Student: The target is a MarR family DNA-binding transcriptional regulator from Micrococcaceae: MSDLKLSVDSWESFFRAQVRVLQRLQRDPVFKKISIREYDVLYTLSNCPSGWVRLNELNRNVLLTQPSMSRLVERLEARGLIQRRAAEEDRRGVEIGLTQAGRELQKTIGREHAQDIHCLFSSSLSEQEMRELIRLSNKLEATANGTD
The starting design is a 69-residue minibinder: SLSEVKFAAKDPEGIERVAYVLQFIYLNYVDDDDPEDIEEMNKLFDEILESVNLDLLIEFYEKIMEKLQ

Modelled complex:
């Protein structure tokens, strides 16, 4: 079955799985205090080598689509989890970084979230299947990005 | 549009297909920060898949469109 139907079925299966897995993960109790999208921002900032990132760069590096990064950043700042500063080379530019509270919350939620992902994936997939999923997903991503 | 939803959702498979597209839109493009509303939306999606009910699908569509405004 290497026909048009197989290709379309593969796409639809991939799409449906992504929708359900994301729905399941965002419903985890760990995300009652902050949402999975807010966590994604904290996680992305925790991996930033300089500790500070421009807003548009942050938007490019998060895992999940952010409907309104500006509103999300405002909420996180209001909660004391992130902070802003003026960019050194462009005083009109703004950089975003974690506060100590944001760093601590990221670690606390991150440990539980990683365990929840592990439980979900390992209950459904073998180790070999997870390795294959990574390989296939990377292959599709490279093609979709249209790398030069 | 509502008419495109009704056209695409002529049968149970169409209803399911549209529901997944709508859930994708909700999860990725709606900035909903109310935990009770989020749970209500997720339950509605689950209910649509269980019942394959067009009226529930239309309700889901309308709620999502309202939230995108």
């Amino acid at each position: 079955m290497s026909d048009l139907k197989l290709s379309v079925d593969s796409w639809e299966s991939f799409f449906r799985a992504q929708v359900r897995v994301l729905q399941r993960l965002q419903r985890d109790p760990v995300f009652k205090k902050i949402s999975i999208r807010e966590y994604d921002v904290l996680y992305t900032l925790s991996n930033c080598p300089s500790g500070w990132v421009r807003l548009n760069e942050l938007n490019r590096n998060v895992l999940l689509t952010q409907p309104s990064m500006s509103r999300l950043v405002e909420r996180l700042e209001a909660r004391g989890l992130i902070q802003r500063r003026a960019a050194e080379e462009d005083r009109r530019g703004v950089e975003i970084g974690l506060t100590q509270a944001g760093r601590e919350l990221q670690k606390t939620i991150g440990r539980e979230h990683a365990q929840d992902i592990h439980c979900l994936f390992s209950s459904s997939l073998s180790e070999q299947e997870m390795r294959e999923l990574i390989r296939l997903s990377n292959k599709l991503e490279a093609t979709a990005n249209g790398t030069d | 549009s509502l008419s495109e939803v009704k056209f695409a959702a002529k049968d149970p498979e169409g209803i399911e297909r549209v529901a997944y597209v709508l859930q994708f839109i909700y999860l990725n493009y709606v900035d909903d920060d109310d935990p009770e509303d989020i749970e209500e939306m997720n339950k509605l999606f689950d209910e649509i898949l269980e019942s394959v009910n067009l009226d529930l699908l239309i309700e889901f569509y309308e709620k999502i469109m309202e939230k995108l405004q």
Where do they meet?

Tutor: Binder helices 2 and 3 lie against a helical stretch of the target, where hydrophobic Phe15, Val19 and Leu22 sit among Arg16, Arg20, Gln23 and Arg27. The loop between those binder helices reaches target Arg71 and Arg75. Every structure and outcome here is computed, and none is measured.

Student: I'm worried that mutating binder Phe45 to Tyr might wreck binding. Should I be?

Tutor: Yes, binding is predicted to worsen greatly. Phe45, in helix 3, rests against target Arg20 and Gln23, whereas the variant has no reliable bound arrangement. The added hydroxyl may lack room or a hydrogen-bond partner. The starting design remains our reference, meaning the best so far.

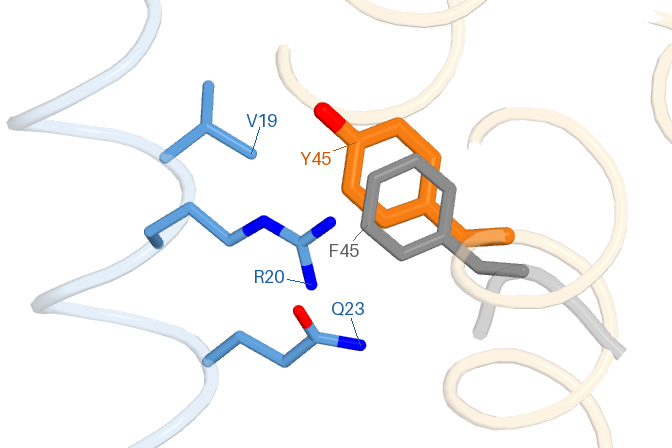
Phe45 to Tyr, with the old side chain gray, the new one orange, and target Val19, Arg20 and Gln23 blue. Each close-up shows one of several predicted models, with close polar atoms joined by dashes; the text follows the consensus of the predictions, so the two can differ.

Student: Does Tyr20 to Asn strengthen binding?

Tutor: No, predicted binding gets weaker, so Tyr20 stays. From helix 2, its ring covers target Arg16, Val19 and Arg20. With Asn, the binder's placement becomes uncertain, probably because a short amide cannot span that surface.

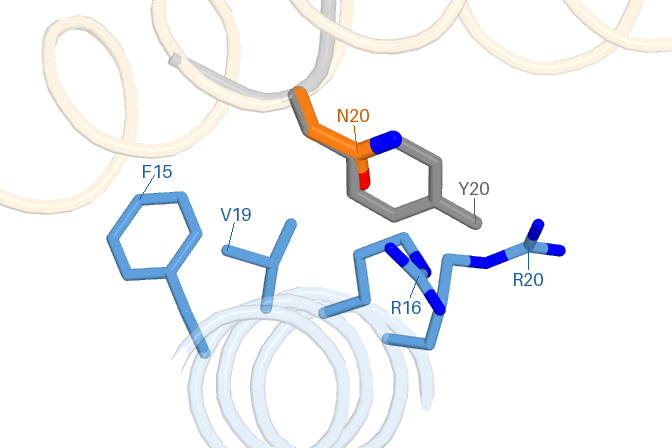
Tyr20 to Asn, beside target Phe15, Arg16, Val19 and Arg20.

Student: Tell me if Phe7 to Glu compromises binding.

Tutor: No, modelled binding is intact. Neither residue keeps contact with the target from helix 1, which may explain the tolerance, although binder Asp31 loses its contact with target Pro67. The reference is unchanged.

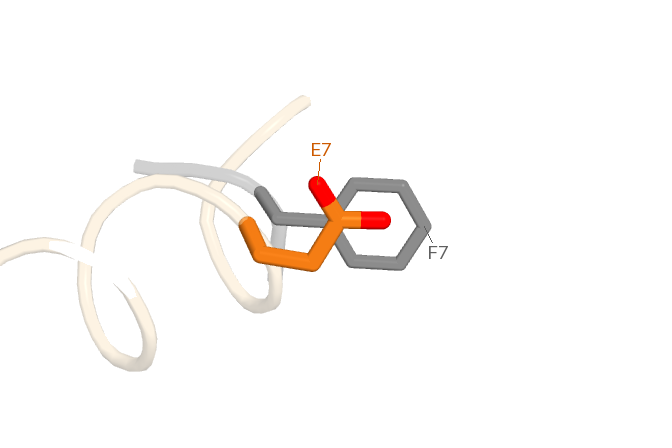
Phe7 to Glu, with no target residue close enough to draw.

Student: Does combining Asp31 to Met, Asp33 to Tyr and Glu39 to Arg compromise recognition of the target?

Tutor: Yes, recognition is predicted to suffer. In the reference, loop residue Asp31 forms salt bridges with target Arg71 and Arg75, and Asp33 grazes that same Arg75. Glu39, in helix 3, pairs with target Arg27. The variant cannot be placed reliably and is dropped. Removing acids and adding a positive charge near arginines plausibly hurts, but no single mutation can be blamed.

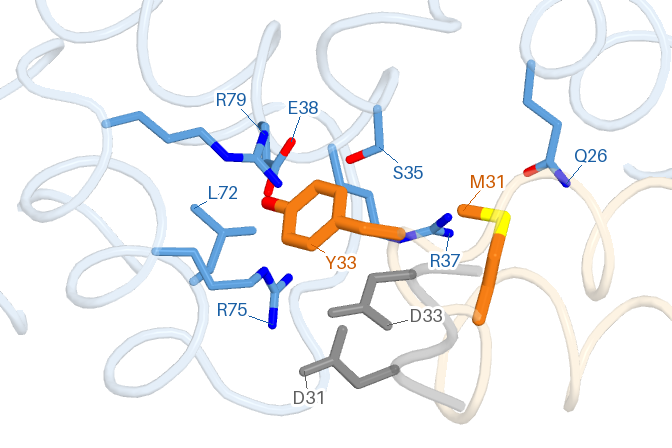
Asp31 to Met and Asp33 to Tyr, laid onto the reference pose near target Arg37, Glu38 and Arg75.

Student: Should I worry about Asp46 to Asn?

Tutor: Yes, binding is predicted to worsen. Asp46, in helix 3, makes salt bridges with target Arg20 and Arg27 and a hydrogen bond to Gln23. Asn manages only a hydrogen bond to Arg20. Their shapes are similar, so the charge appears to matter, and Asp46 stays.

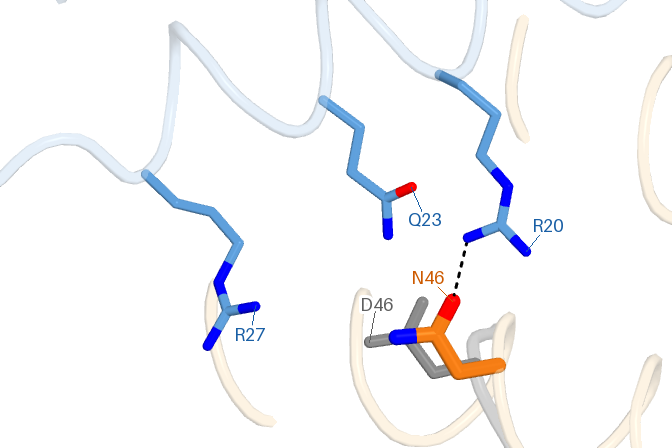
Asp46 to Asn, beside target Arg20, Gln23 and Arg27.

Student: Does Asn28 to His strengthen binding?

Tutor: No, computed binding stays about the same. This helix 2 position trades a hydrogen bond to target Arg37 for one to Gln18, plus contact with Leu22. Binder Val30 also gains a backbone hydrogen bond to target Arg37. The exchanges seem to balance, and the reference keeps Asn28.

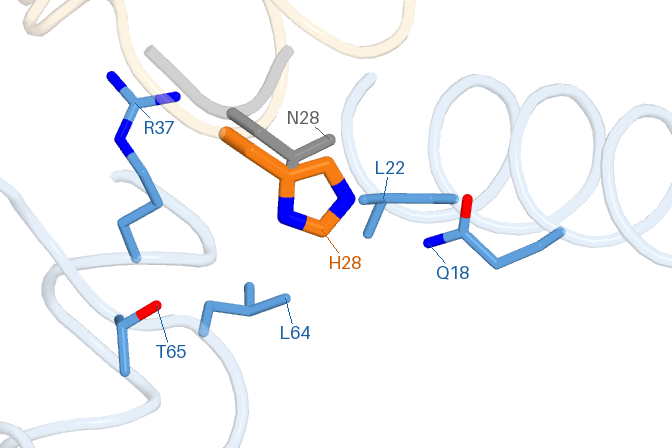
Asn28 to His, beside target Gln18, Leu22, Arg37 and Thr65.

Student: Tell me if Leu27 to Gln compromises binding.

Tutor: It doesn't; it strengthens predicted binding. Leu27, in binder helix 2, touches target Leu22 and Gln23. Gln keeps the Leu22 contact and the backbone hydrogen bond to target Arg37, while settling against Val19 and hydrogen-bonding to its backbone. An amide on a fairly long stem can supply both packing and a polar anchor. That may outweigh losing the links from binder Glu16 to target Arg16 and from binder Asp31 to target Pro67. This variant becomes the reference.

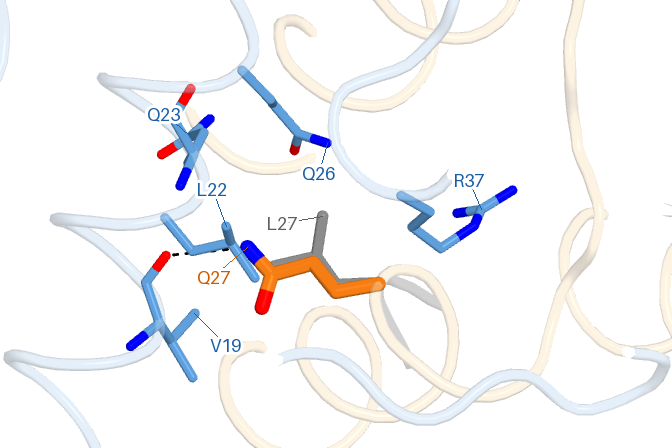
Leu27 to Gln, beside target Val19, Leu22, Gln23 and Arg37.

Student: Does Lys43 to Asp compromise recognition?

Tutor: Yes, predicted recognition is severely compromised, so Lys43 stays. It only brushes target Arg27, yet the variant has no dependable binding position. The contacts don't explain so large an effect, though Asp might destabilize binder helix 3.

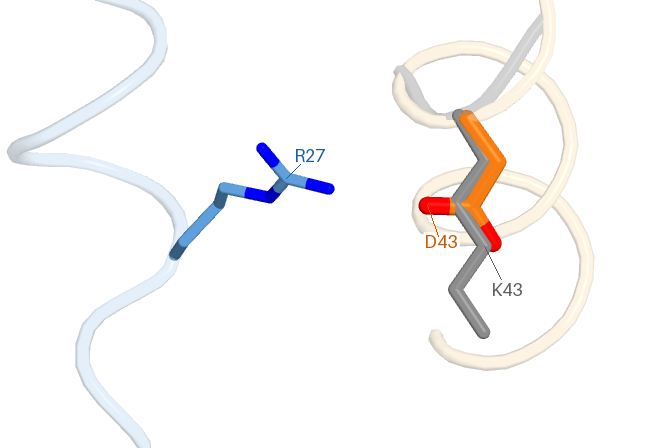
Lys43 to Asp, laid onto the reference pose near target Arg27.

Student: Might Gln27 to Asp, Asp31 to Glu and Asn42 to Asp together wreck binding?

Tutor: Yes, binding is expected to be far worse. In the reference, Gln27 anchors to target Val19, Asp31 pairs with target Arg71 and Arg75, and Asn42 in helix 3 meets target Gln23. The variant's placement is uncertain, and it is discarded. A short, charged Asp probably suits the surface at target Val19 and Leu22 poorly, but the three effects cannot be separated.

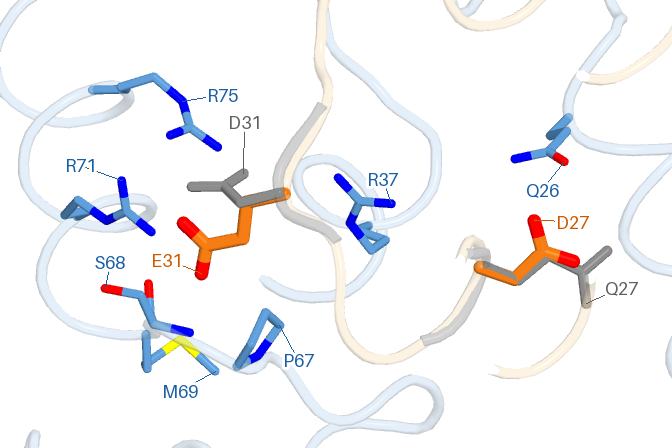
Gln27 to Asp and Asp31 to Glu, laid onto the reference pose near target Arg37, Pro67, Arg71 and Arg75.

Student: Do Val21 to Tyr, Ile38 to Val and Asn42 to Ser together strengthen binding?

Tutor: Yes, they strengthen modelled binding. Ser42 keeps the backbone hydrogen bond to target Gln23, adds hydrogen bonds to Gln23 and Arg27, and lies against that arginine. Val38, also in helix 3, gains a light touch on target Gln26. In helix 2, Tyr21 skims target Phe15 as Val did, while Tyr20 loses contact with target Arg20. The serine's bonds may help, but the credit belongs to the set, and all three mutations enter the reference.

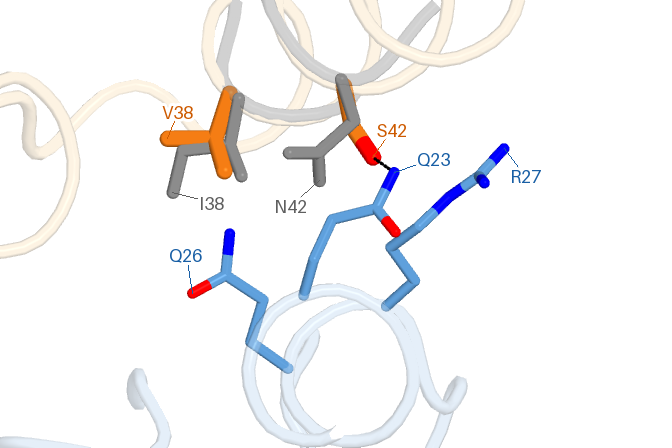
Asn42 to Ser and Ile38 to Val, beside target Gln23, Gln26 and Arg27.

Student: Tell me if Pro35 to Trp compromises binding.

Tutor: It doesn't; binding is predicted to strengthen. Pro35, early in helix 3, hardly reaches target Lys32. Trp spreads over target Arg27, Pro29, Phe31 and Lys32, and hydrogen-bonds to the backbone of Arg27 and Asp28. Its large ring probably uses surface that Pro leaves uncovered. Elsewhere, binder Asn28 gains a hydrogen bond to target Thr65, binder Ser42 loses its added hydrogen bonds, and binder Asp33 nears the like-charged target Glu38. Trp35 joins the reference.

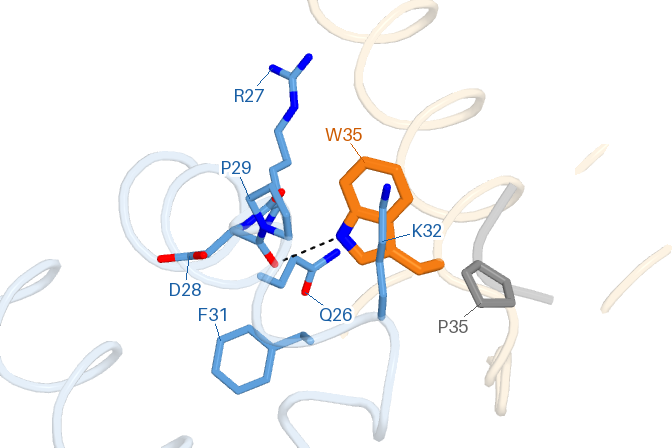
Pro35 to Trp, beside target Arg27, Asp28, Pro29, Phe31 and Lys32.

Student: Does Phe24 to Val compromise recognition?

Tutor: Yes, computed recognition is weaker. Phe24, in helix 2, spans target Phe15 and Val19, while Val reaches only Phe15. Binder Tyr20 picks up contact with Phe15, but binder Arg17, Gln27 and Asn28 lose interactions with target Glu12, Val19 and Thr65, respectively. Val seems too small for this patch, so Phe24 stays.

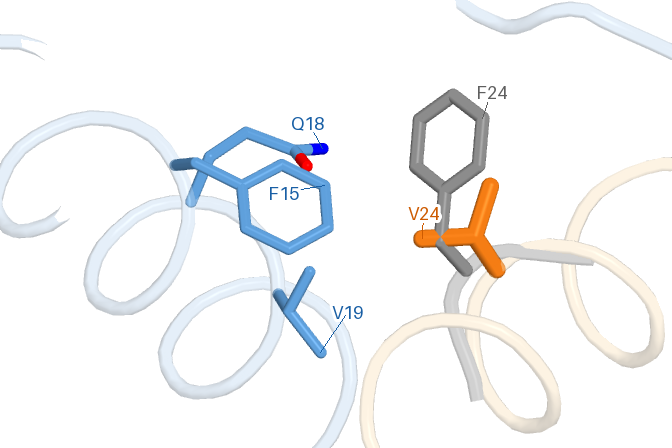
Phe24 to Val, beside target Phe15, Gln18 and Val19.

Student: I'm worried Glu62 to Arg might wreck binding. Should I be?

Tutor: No, it seems to leave predicted binding alone. Neither side chain engages the target from helix 4. Binder Glu16 regains its salt bridge with target Arg16 and binder Asp31 slips off target Pro67, with no clear net effect. The reference stands.

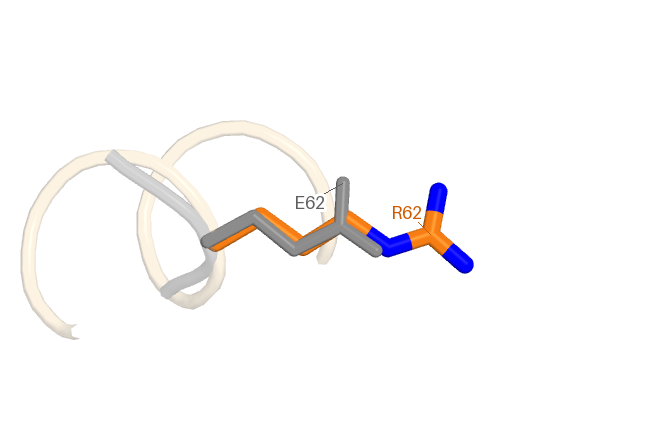
Glu62 to Arg, with no target residue near enough to show.

Student: Does Ser51 to Thr strengthen binding?

Tutor: No, expected binding stays about the same. This helix 3 position has no lasting target contact either way. Binder Gln27 loses its packing against target Val19, and binder Asp31 loses target Pro67 and Arg71, apparently at little cost. Ser51 stays.

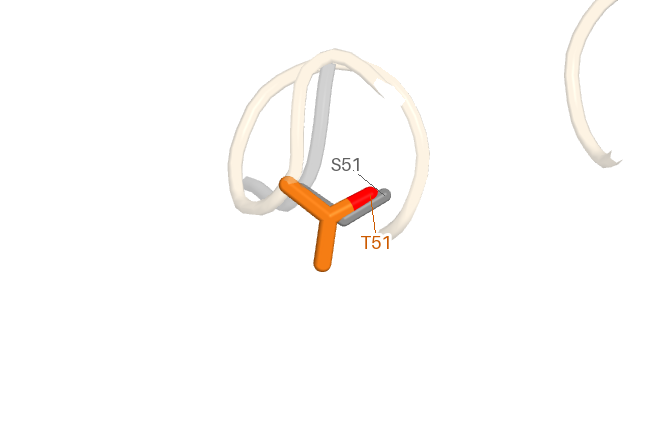
Ser51 to Thr, with no target residue within drawing range.

Student: Tell me if combining Gln23 to Asp, Gln27 to Asn and Tyr29 to Ala in the binder compromises binding.

Tutor: Yes, predicted binding is badly compromised. In the reference's helix 2, Gln23 and Gln27 both contact target Val19, and Tyr29 lightly touches target Pro67. The variant has no trustworthy bound arrangement and is set aside. Shorter side chains and a new charge near a hydrophobic patch could both hurt, though no mutation is isolated.

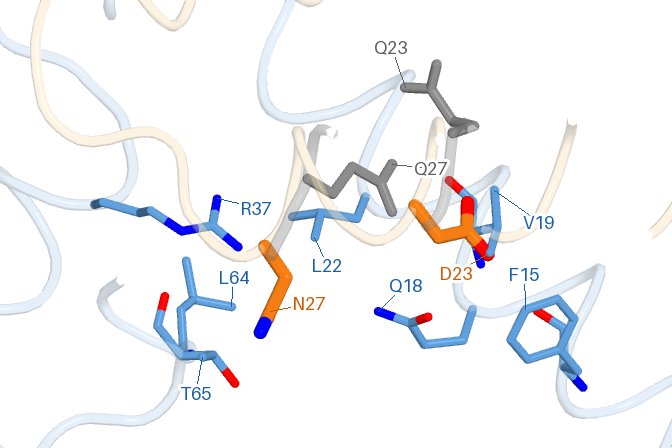
Gln27 to Asn and Gln23 to Asp, laid onto the reference pose near target Phe15, Val19, Leu22 and Arg37.

Student: Does Met65 to Glu compromise recognition?

Tutor: No, modelled recognition is essentially unaffected, probably because neither residue holds a contact with the target from helix 4. The reference keeps Met65.

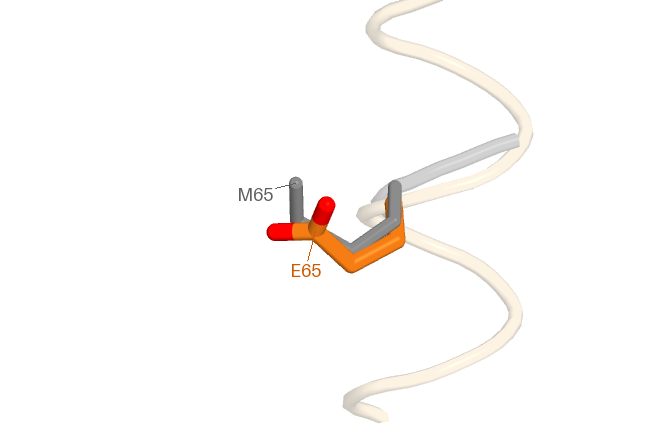
Met65 to Glu, with no target residue close enough to appear.

Student: Which design is best overall?

Tutor: The one carrying Val21 to Tyr, Leu27 to Gln, Pro35 to Trp, Ile38 to Val and Asn42 to Ser. It is predicted to bind far better than the start, with a confidently modelled interface: SLSEVKFAAKDPEGIERVAYYLQFIYQNYVDDDDWEDVEEMSKLFDEILESVNLDLLIEFYEKIMEKLQ

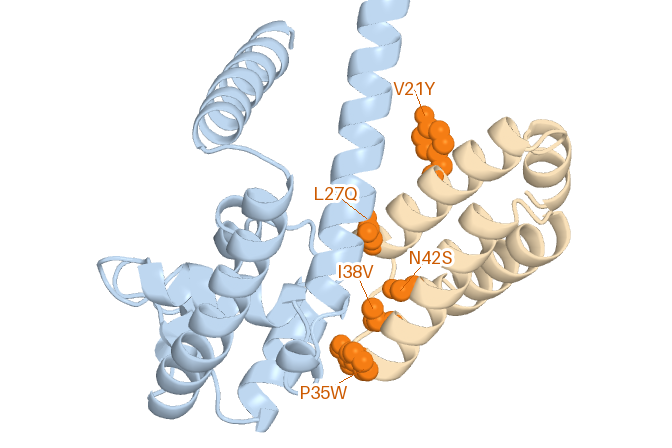
The final complex, with the target pale blue, the binder pale orange and the side chains that differ from the start as orange spheres.

Student: So what does this target want from a binder?

Tutor: On binder helix 2, the predictions favor aromatic Tyr20 and Phe24 over the patch around target Phe15 and Val19, with neutral Gln27 both packing and reaching the target backbone. On helix 3, they favor bulky Trp35 against target Pro29, Phe31 and Lys32, Phe45 against target Arg20 and Gln23, and negatively charged Asp46 between target Arg20 and Arg27. Binder Asp31, Asp33 and Glu39, which face target arginines, are supported only as a group, as are Tyr21, Val38 and Ser42.

Binder positions 7, 51, 62 and 65 tolerate the mutations tried, and position 28 accepts His. The predictions argue against shrinking the rings at 20 and 24, adding a hydroxyl at 45, neutralizing 46 or placing Asp at 43. They also disfavor both combinations that shorten Gln27 and bring an acid near target Val19.